# Side-chain requirements for a minibinder against a Lokiarchaeota Sm domain

The target is an Sm domain-containing protein from Candidatus Lokiarchaeota, and the sequence used may represent only one domain of it. Its binding site comprises the N-terminal helix, a sheet that includes the C-terminal strand, and neighbouring loops.

Target sequence: MPPSHDPIATLGTSLGKQVIIKCKRHKTFTGILKSFNTHLNVLLEDVSYAFFERSTEEENAALIEKSENFDRIVLRGDSIVFIGLK

Starting minibinder, 78 residues: MSSYENLPEYERKRLERAEKIKEIVREKLEKLGVKPKNMKAEILPDGYVAVTFRYEGYTAIIYLPPDEKRLKDEDFLQ

Predicted structure:
């Protein structure tokens, strides 16, 4: 659906649905949108979290992609780059 | 709209600004490894810009505030 002028109303259309959230620092979360507040702090359930870490402790080491799973996670609104809706 | 020449100047300028913002956002998303499809930008009545695009089967949206020129890399890469 086209977006409304209100990001809160737009996000509400996806409650209970799977969303993808791209955060700063190449972090990506996929999960079920459970709740959110007016500051766009978001509660996700059944979360798949993808991120990058250096392969060694050296600062110039190659980055490798890792993933983790969480039952629940809260994302702060100020860390979110975009939210993808289905 | 195939040509903006049939619009009042204020609408033409709004469309031109929206197109510039769209391309800036595309560049920053590509730095994150995101290849947006069907990207559109619309300047809303309150001055916010809504940027929408398709990404991996999702419809993504970014809202940019009117008084904040927050098109810096740190809004996307930090």

All structures and effects of sequence changes described here are computed, not measured. Each step makes one or more swaps in the parent, meaning the best binder so far, and is judged against it.

## 1. Ile62Met

Against the starting design, the Ile62Met variant wins on predicted affinity. Ile62, on the binder's third strand, rests against target Phe82, whereas methionine also reaches Val81. Binder Leu32 meanwhile gains contact with target His26. The longer, flexible side chain probably covers this hydrophobic patch better, and Met62 is carried forward.

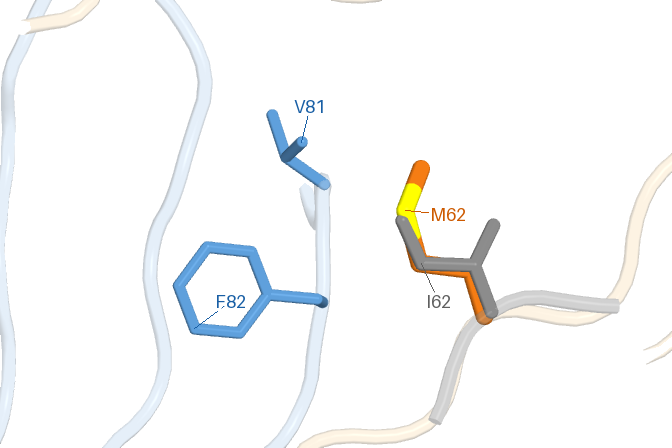
Ile62Met beside target Val81 and Phe82, with the old side chain gray, the new one orange and target residues blue. The close-ups each come from a single predicted structure, whose polar contacts are dashed; some don't hold up in repeat predictions, and the text doesn't count them.

## 2. Ala60Glu

Under Ala60Glu, predicted binding is far worse. Ala60, also on the binder's third strand, lies against target Phe82. The variant yields no reliable pose, but a larger, charged side chain plausibly cannot be buried against that ring. The parent stands.

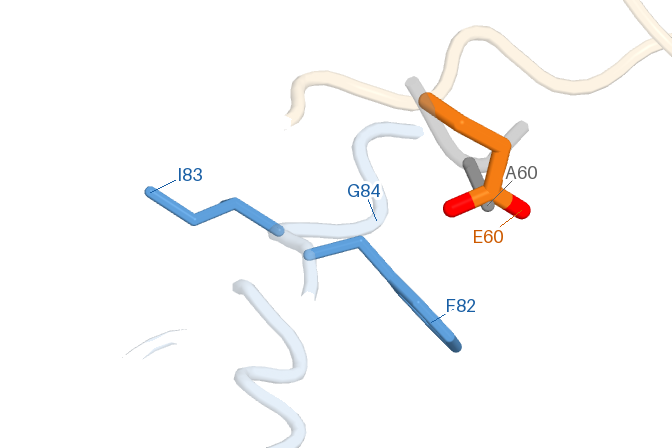
Ala60Glu with target Phe82, Ile83 and Gly84.

## 3. Tyr58Ile/Glu74Ile

Tyr58Ile/Glu74Ile is predicted to make the design bind worse. On the binder's third strand, Tyr58 spans target Val19, Ile20 and Gly84 to Lys86; isoleucine retains only Gly84 and Leu85. Binder loop position 74 goes from grazing target Lys24 to grazing Val81. The pose shifts, adding contacts with target Pro7, Leu40 and Leu85 while losing some with Phe82 and His26. Neither swap can be blamed alone, and both are dropped.

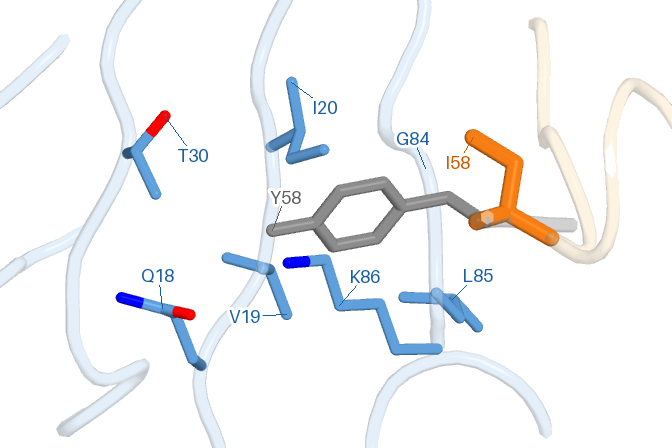
Tyr58Ile among target residues including Val19, Ile20 and Gly84 to Lys86.

## 4. Val34Met/Leu44Arg

Against the parent, Val34Met/Leu44Arg loses on predicted affinity. Binder loop residue Val34 sits against target Phe82, which methionine only brushes. On the binder's first strand, position 44 trades contact with target His5 for a salt bridge to Asp6. The binder also shifts, and its Leu29 and Leu32 leave target Phe82 and His26. Lost packing may outweigh the new charge pair. Neither swap is kept.

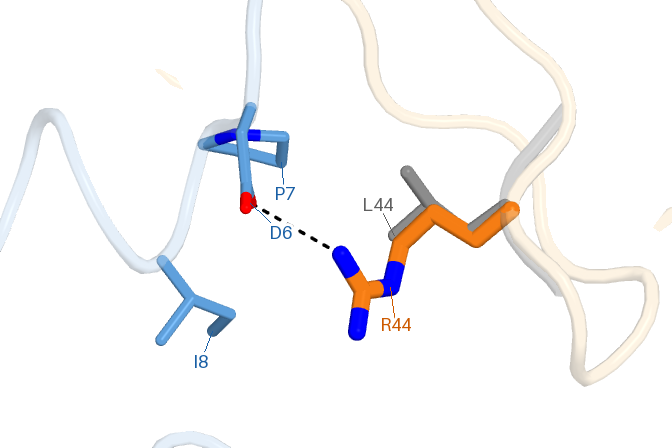
Leu44Arg near target Asp6, Pro7 and Ile8, with the old binder laid onto the new pose.

## 5. Glu42Ile

With Glu42Ile, modelled binding is worse. Glu42, on the binder's first strand, has no stable target contact, while isoleucine meets target Pro7. This added contact does not explain the loss, and glutamate stays.

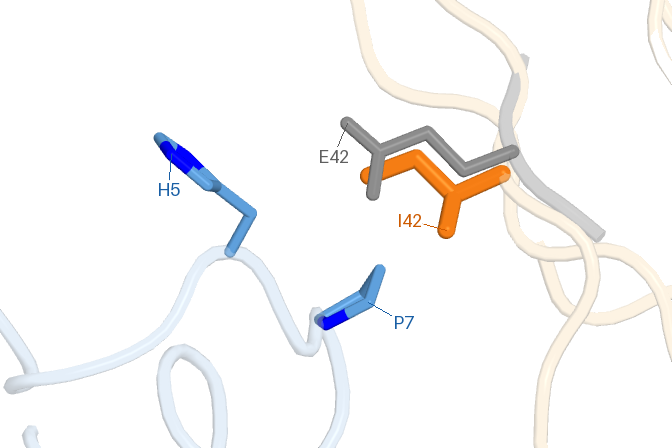
Glu42Ile near target His5 and Pro7, with the old binder laid onto the new pose.

## 6. Tyr58Ala

Tyr58Ala is expected to make the design bind far worse. No dependable pose emerges, but a methyl group presumably cannot replace a ring that bridges target Val19 and Ile20 to the C-terminal strand. Tyrosine is retained.

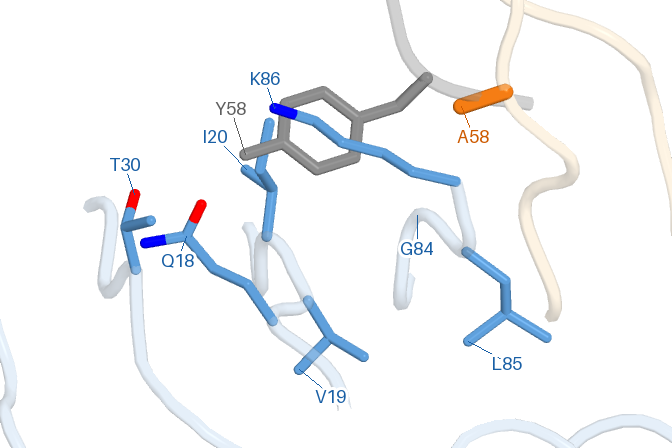
Tyr58Ala with target residues including Val19, Ile20 and Gly84 to Lys86.

## 7. Ile61Leu

The Ile61Leu variant beats the parent on predicted affinity. This third-strand binder position keeps its backbone hydrogen bond with target Ile83 and its contact with Thr10, and now also touches Pro7. Moving the side-chain branch outward seems to improve the fit against the target helix without disturbing strand pairing. Leu61 joins the parent.

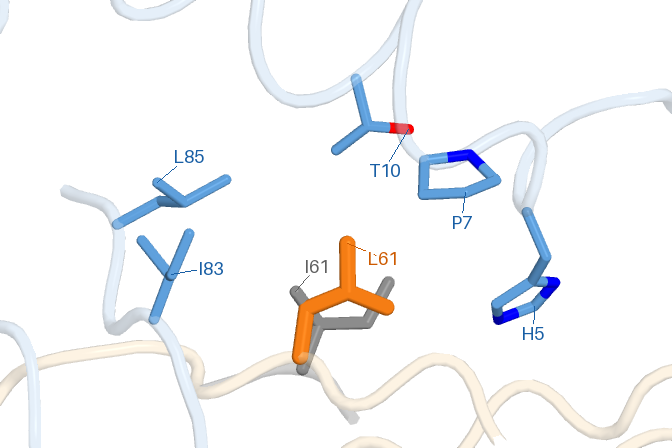
Ile61Leu with target His5, Pro7, Thr10, Ile83 and Leu85.

## 8. Glu42Arg

Under Glu42Arg, computed binding is far worse. Glutamate only skims target His5; arginine lies against it and hydrogen-bonds to the backbone of target Ser4, while binder Leu44 gains target Pro7. These gains leave the decline unexplained. Together with step 5, the result hints that the negative charge is useful, and the binder keeps Glu42.

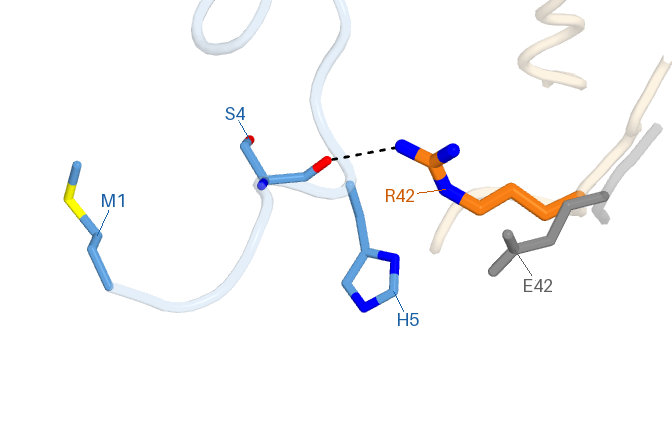
Glu42Arg beside target Met1, Ser4 and His5.

## 9. Tyr58Leu

Tyr58Leu is predicted to weaken binding greatly. Leucine preserves contact with target Ile20 and Gly84 to Lys86 but loses Val19. Binder Leu61 leaves target Thr10, although contacts form elsewhere with target Pro7 and Leu40. Hydrophobicity alone thus appears insufficient, and the broad ring or its hydroxyl may matter. The swap is rejected.

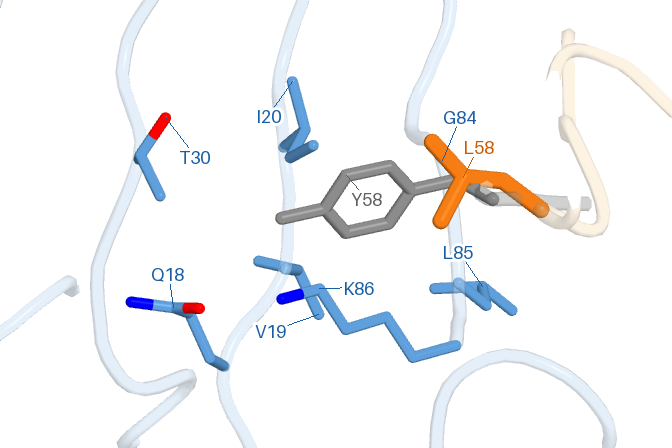
Tyr58Leu among target residues including Val19, Ile20 and Gly84 to Lys86.

## 10. Ala50Ser/Tyr55Trp

Against the parent, Ala50Ser/Tyr55Trp wins on modelled affinity. Both positions lie on the binder's second strand. Ser50 meets target Pro7, where alanine had no lasting contact, and Trp55 extends from target Phe82 to Ile20 and Lys22. Among other adjustments, binder Leu44 moves from target His5 to Pro7, and binder Leu61 gains target Leu11. The larger indole plausibly covers more nonpolar surface, but the swaps are not tested separately. Both are carried forward.

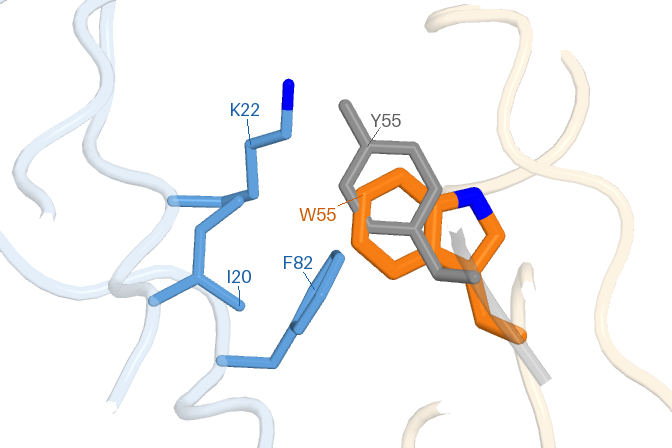
Tyr55Trp with target Ile20, Lys22 and Phe82.

## 11. Tyr63Glu

With Tyr63Glu, predicted binding is far worse. Tyr63, on the binder's third strand, covers target Pro7, Ile8 and Leu40. Glutamate reaches only Leu40, and binder Leu44 also loses target Pro7. The likely costs are reduced packing and a charge placed on a hydrophobic patch, and the parent is unchanged.

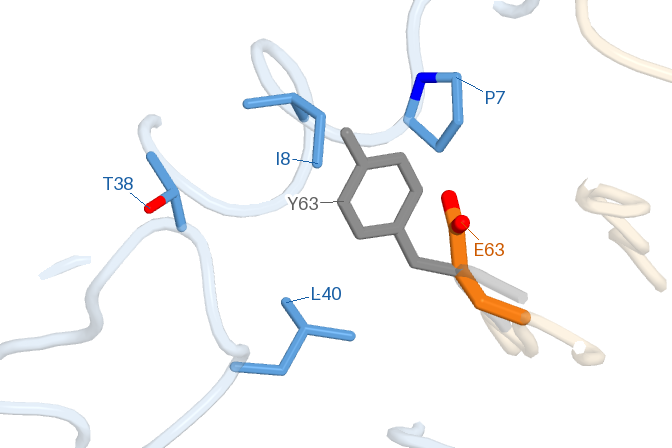
Tyr63Glu with target Pro7, Ile8, Thr38 and Leu40.

## 12. Leu44Arg

Leu44Arg alone is expected to make the design bind worse. Leucine's contact with target Pro7 gives way to a hydrogen bond to the His5 backbone, and binder Glu42 loses target His5. A polar bond that competes with water may be a poor exchange for nonpolar packing. Leucine stays.

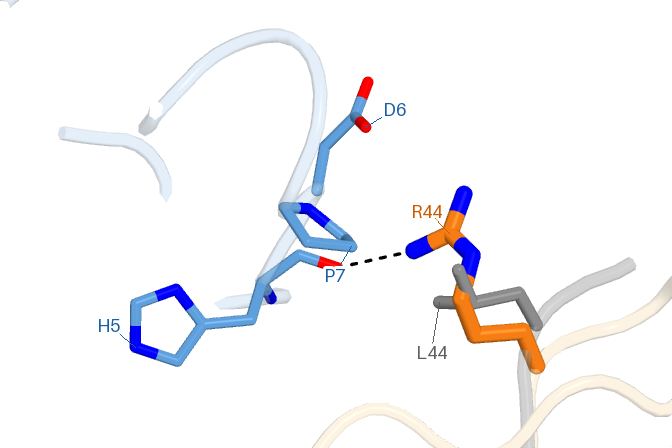
Leu44Arg near target His5, Asp6 and Pro7.

## 13. Leu32Met

The Leu32Met variant ties with the parent on predicted affinity. This residue of the binder's first helix switches from target His26 to Val81, and binder Asp75 gains a salt bridge with target Lys24. The changes apparently balance, and the swap is not adopted.

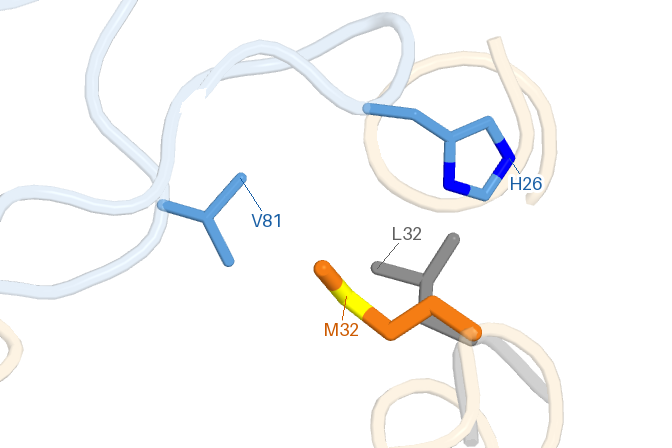
Leu32Met with target His26 and Val81.

## 14. Val34Tyr

Under Val34Tyr, modelled binding is better. The binder loop residue keeps target Phe82 and adds Lys22, whose long aliphatic stem is a plausible partner for an aromatic ring. Binder Leu61 also gains target Pro7 while leaving Thr10 and Leu85, so the benefit may not be purely local. Tyr34 enters the parent.

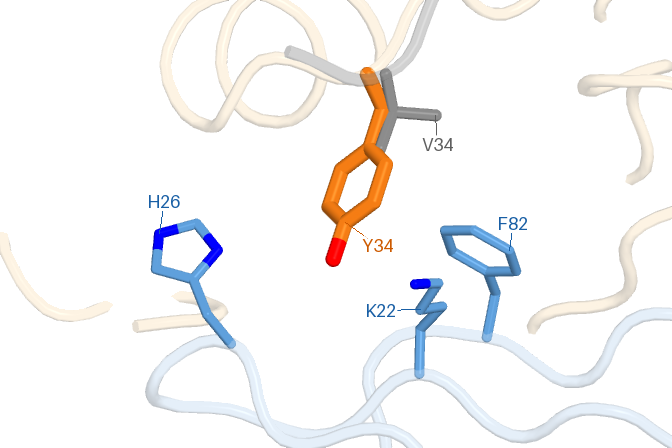
Val34Tyr beside target Lys22, His26 and Phe82.

## 15. Leu44Ile/Ala60Glu

Leu44Ile/Ala60Glu is predicted to make binding far worse. In the parent these positions touch target Pro7 and Phe82 respectively, but the variant cannot be placed reliably. Step 2 suggests that Ala60Glu could account for the loss, leaving the effect of isoleucine unknown. Both swaps are discarded.

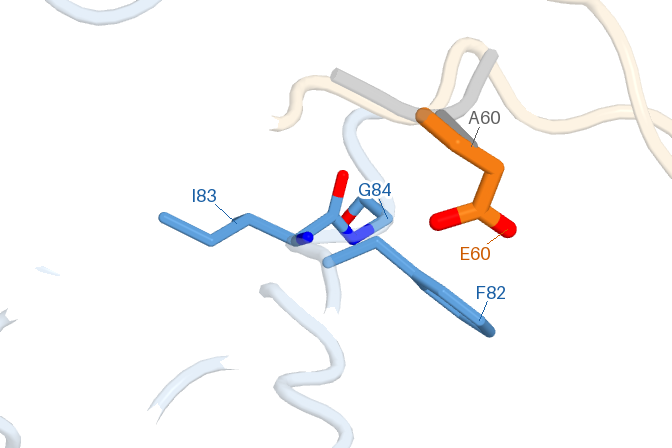
Ala60Glu beside target Phe82, Ile83 and Gly84.

## 16. Leu44Phe

Against the parent, Leu44Phe loses on computed affinity. Phenylalanine keeps target Pro7 and adds His5, so the contacts offer no clear reason. The rigid ring may simply fit less well than leucine, which is retained.

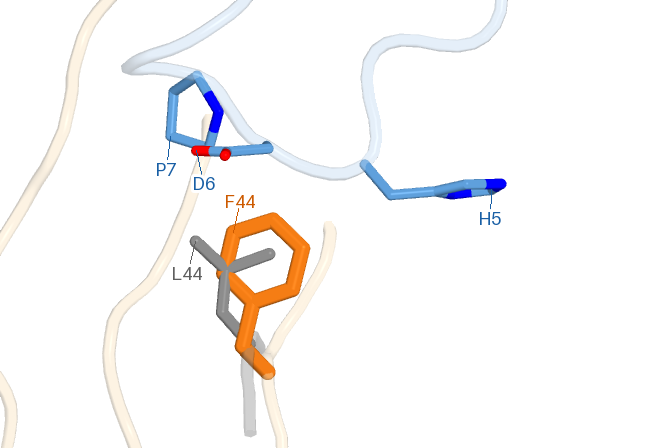
Leu44Phe with target His5, Asp6 and Pro7.

## 17. Tyr34Asp/Leu44Tyr

Under Tyr34Asp/Leu44Tyr, predicted binding is far worse. Aspartate abandons target Lys22 and Phe82, while binder Tyr44 touches target His5 and Pro7 and hydrogen-bonds to the His5 backbone. Binder Tyr63 loses target Ile8, and new contacts, including a salt bridge from binder Asp73 to target Lys24, do not compensate. Steps 14 and 16 suggest that both swaps could contribute, and neither is kept.

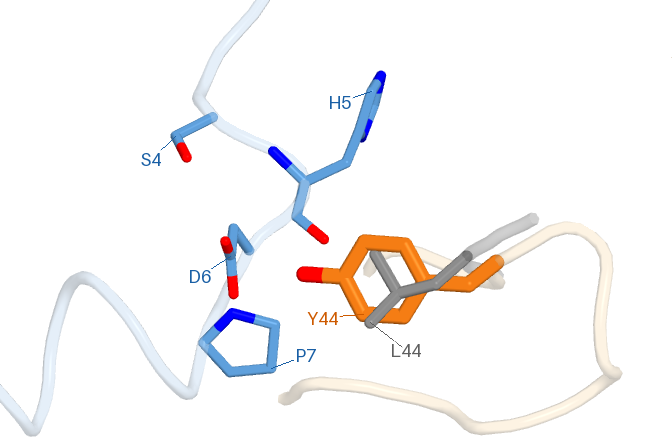
Leu44Tyr near target Ser4, His5, Asp6 and Pro7.

## 18. Phe53Thr

Phe53Thr is expected to make the design bind far worse. Phe53, on the binder's second strand, rests on target Phe82, whereas threonine makes no persistent contact. Binder Met62 and Leu77 also lose target Val81, although binder Asp75 pairs with target Lys24. The ring probably supports the surrounding hydrophobic cluster, and it is retained.

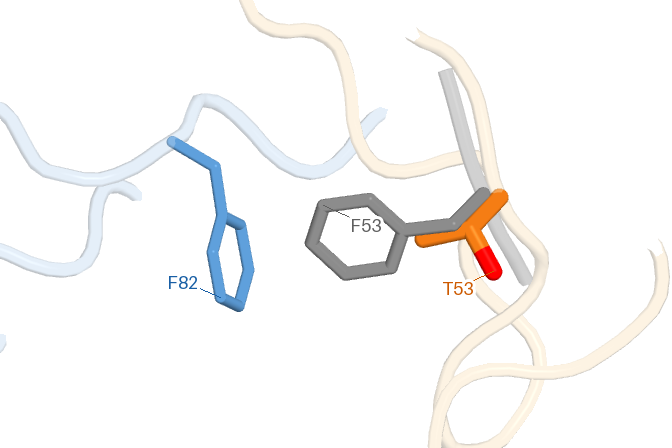
Phe53Thr beside target Phe82.

## The resulting design and what the target favors

The best design comes from step 14 and carries Val34Tyr/Ala50Ser/Tyr55Trp/Ile61Leu/Ile62Met. It is predicted to bind far better than the start, with a confidently modelled interface.

Final sequence: MSSYENLPEYERKRLERAEKIKEIVREKLEKLGYKPKNMKAEILPDGYVSVTFRWEGYTALMYLPPDEKRLKDEDFLQ

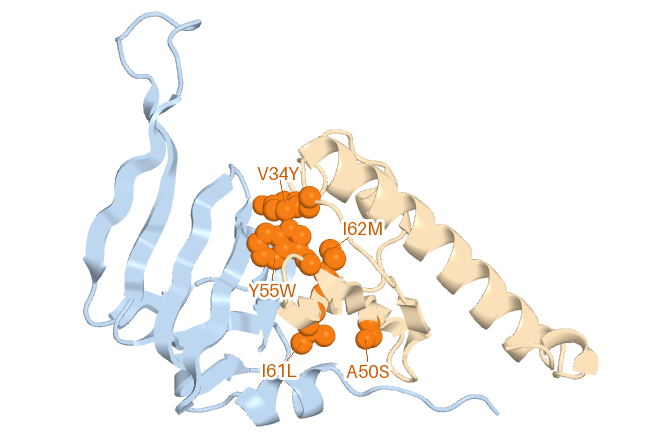
The final complex, with the target pale blue, the binder pale orange and side chains that differ from the start as orange spheres.

The predictions favor a binder that pairs with the target's C-terminal strand and surrounds it with nonpolar side chains. Binder Thr59 and Leu61 supply the backbone hydrogen bonds, to target Leu85 and Ile83 respectively. Target Phe82 is the hub, met by binder Leu29, Tyr34, Phe53, Trp55, Ala60 and Met62. Here the preferred binder residues are aromatic at 34 and 53, small at 60, and long and flexible at 62. Tryptophan at 55 is supported only in combination with serine at 50. Nearby, tyrosine at 58 is favored for spanning target Ile20, Gly84 and Lys86.

Around target Pro7, the predictions favor leucine at binder positions 44 and 61 and tyrosine at 63. They also favor glutamate at 42, despite its limited contact. They disfavor acidic residues at binder positions 60 and 63, and possibly 34, smaller nonaromatic residues at 53 and 58, and arginine or phenylalanine at 44. New salt bridges and hydrogen bonds at the rim accompany no predicted improvement here, whereas every gain comes with extended packing on the target's sheet or helix.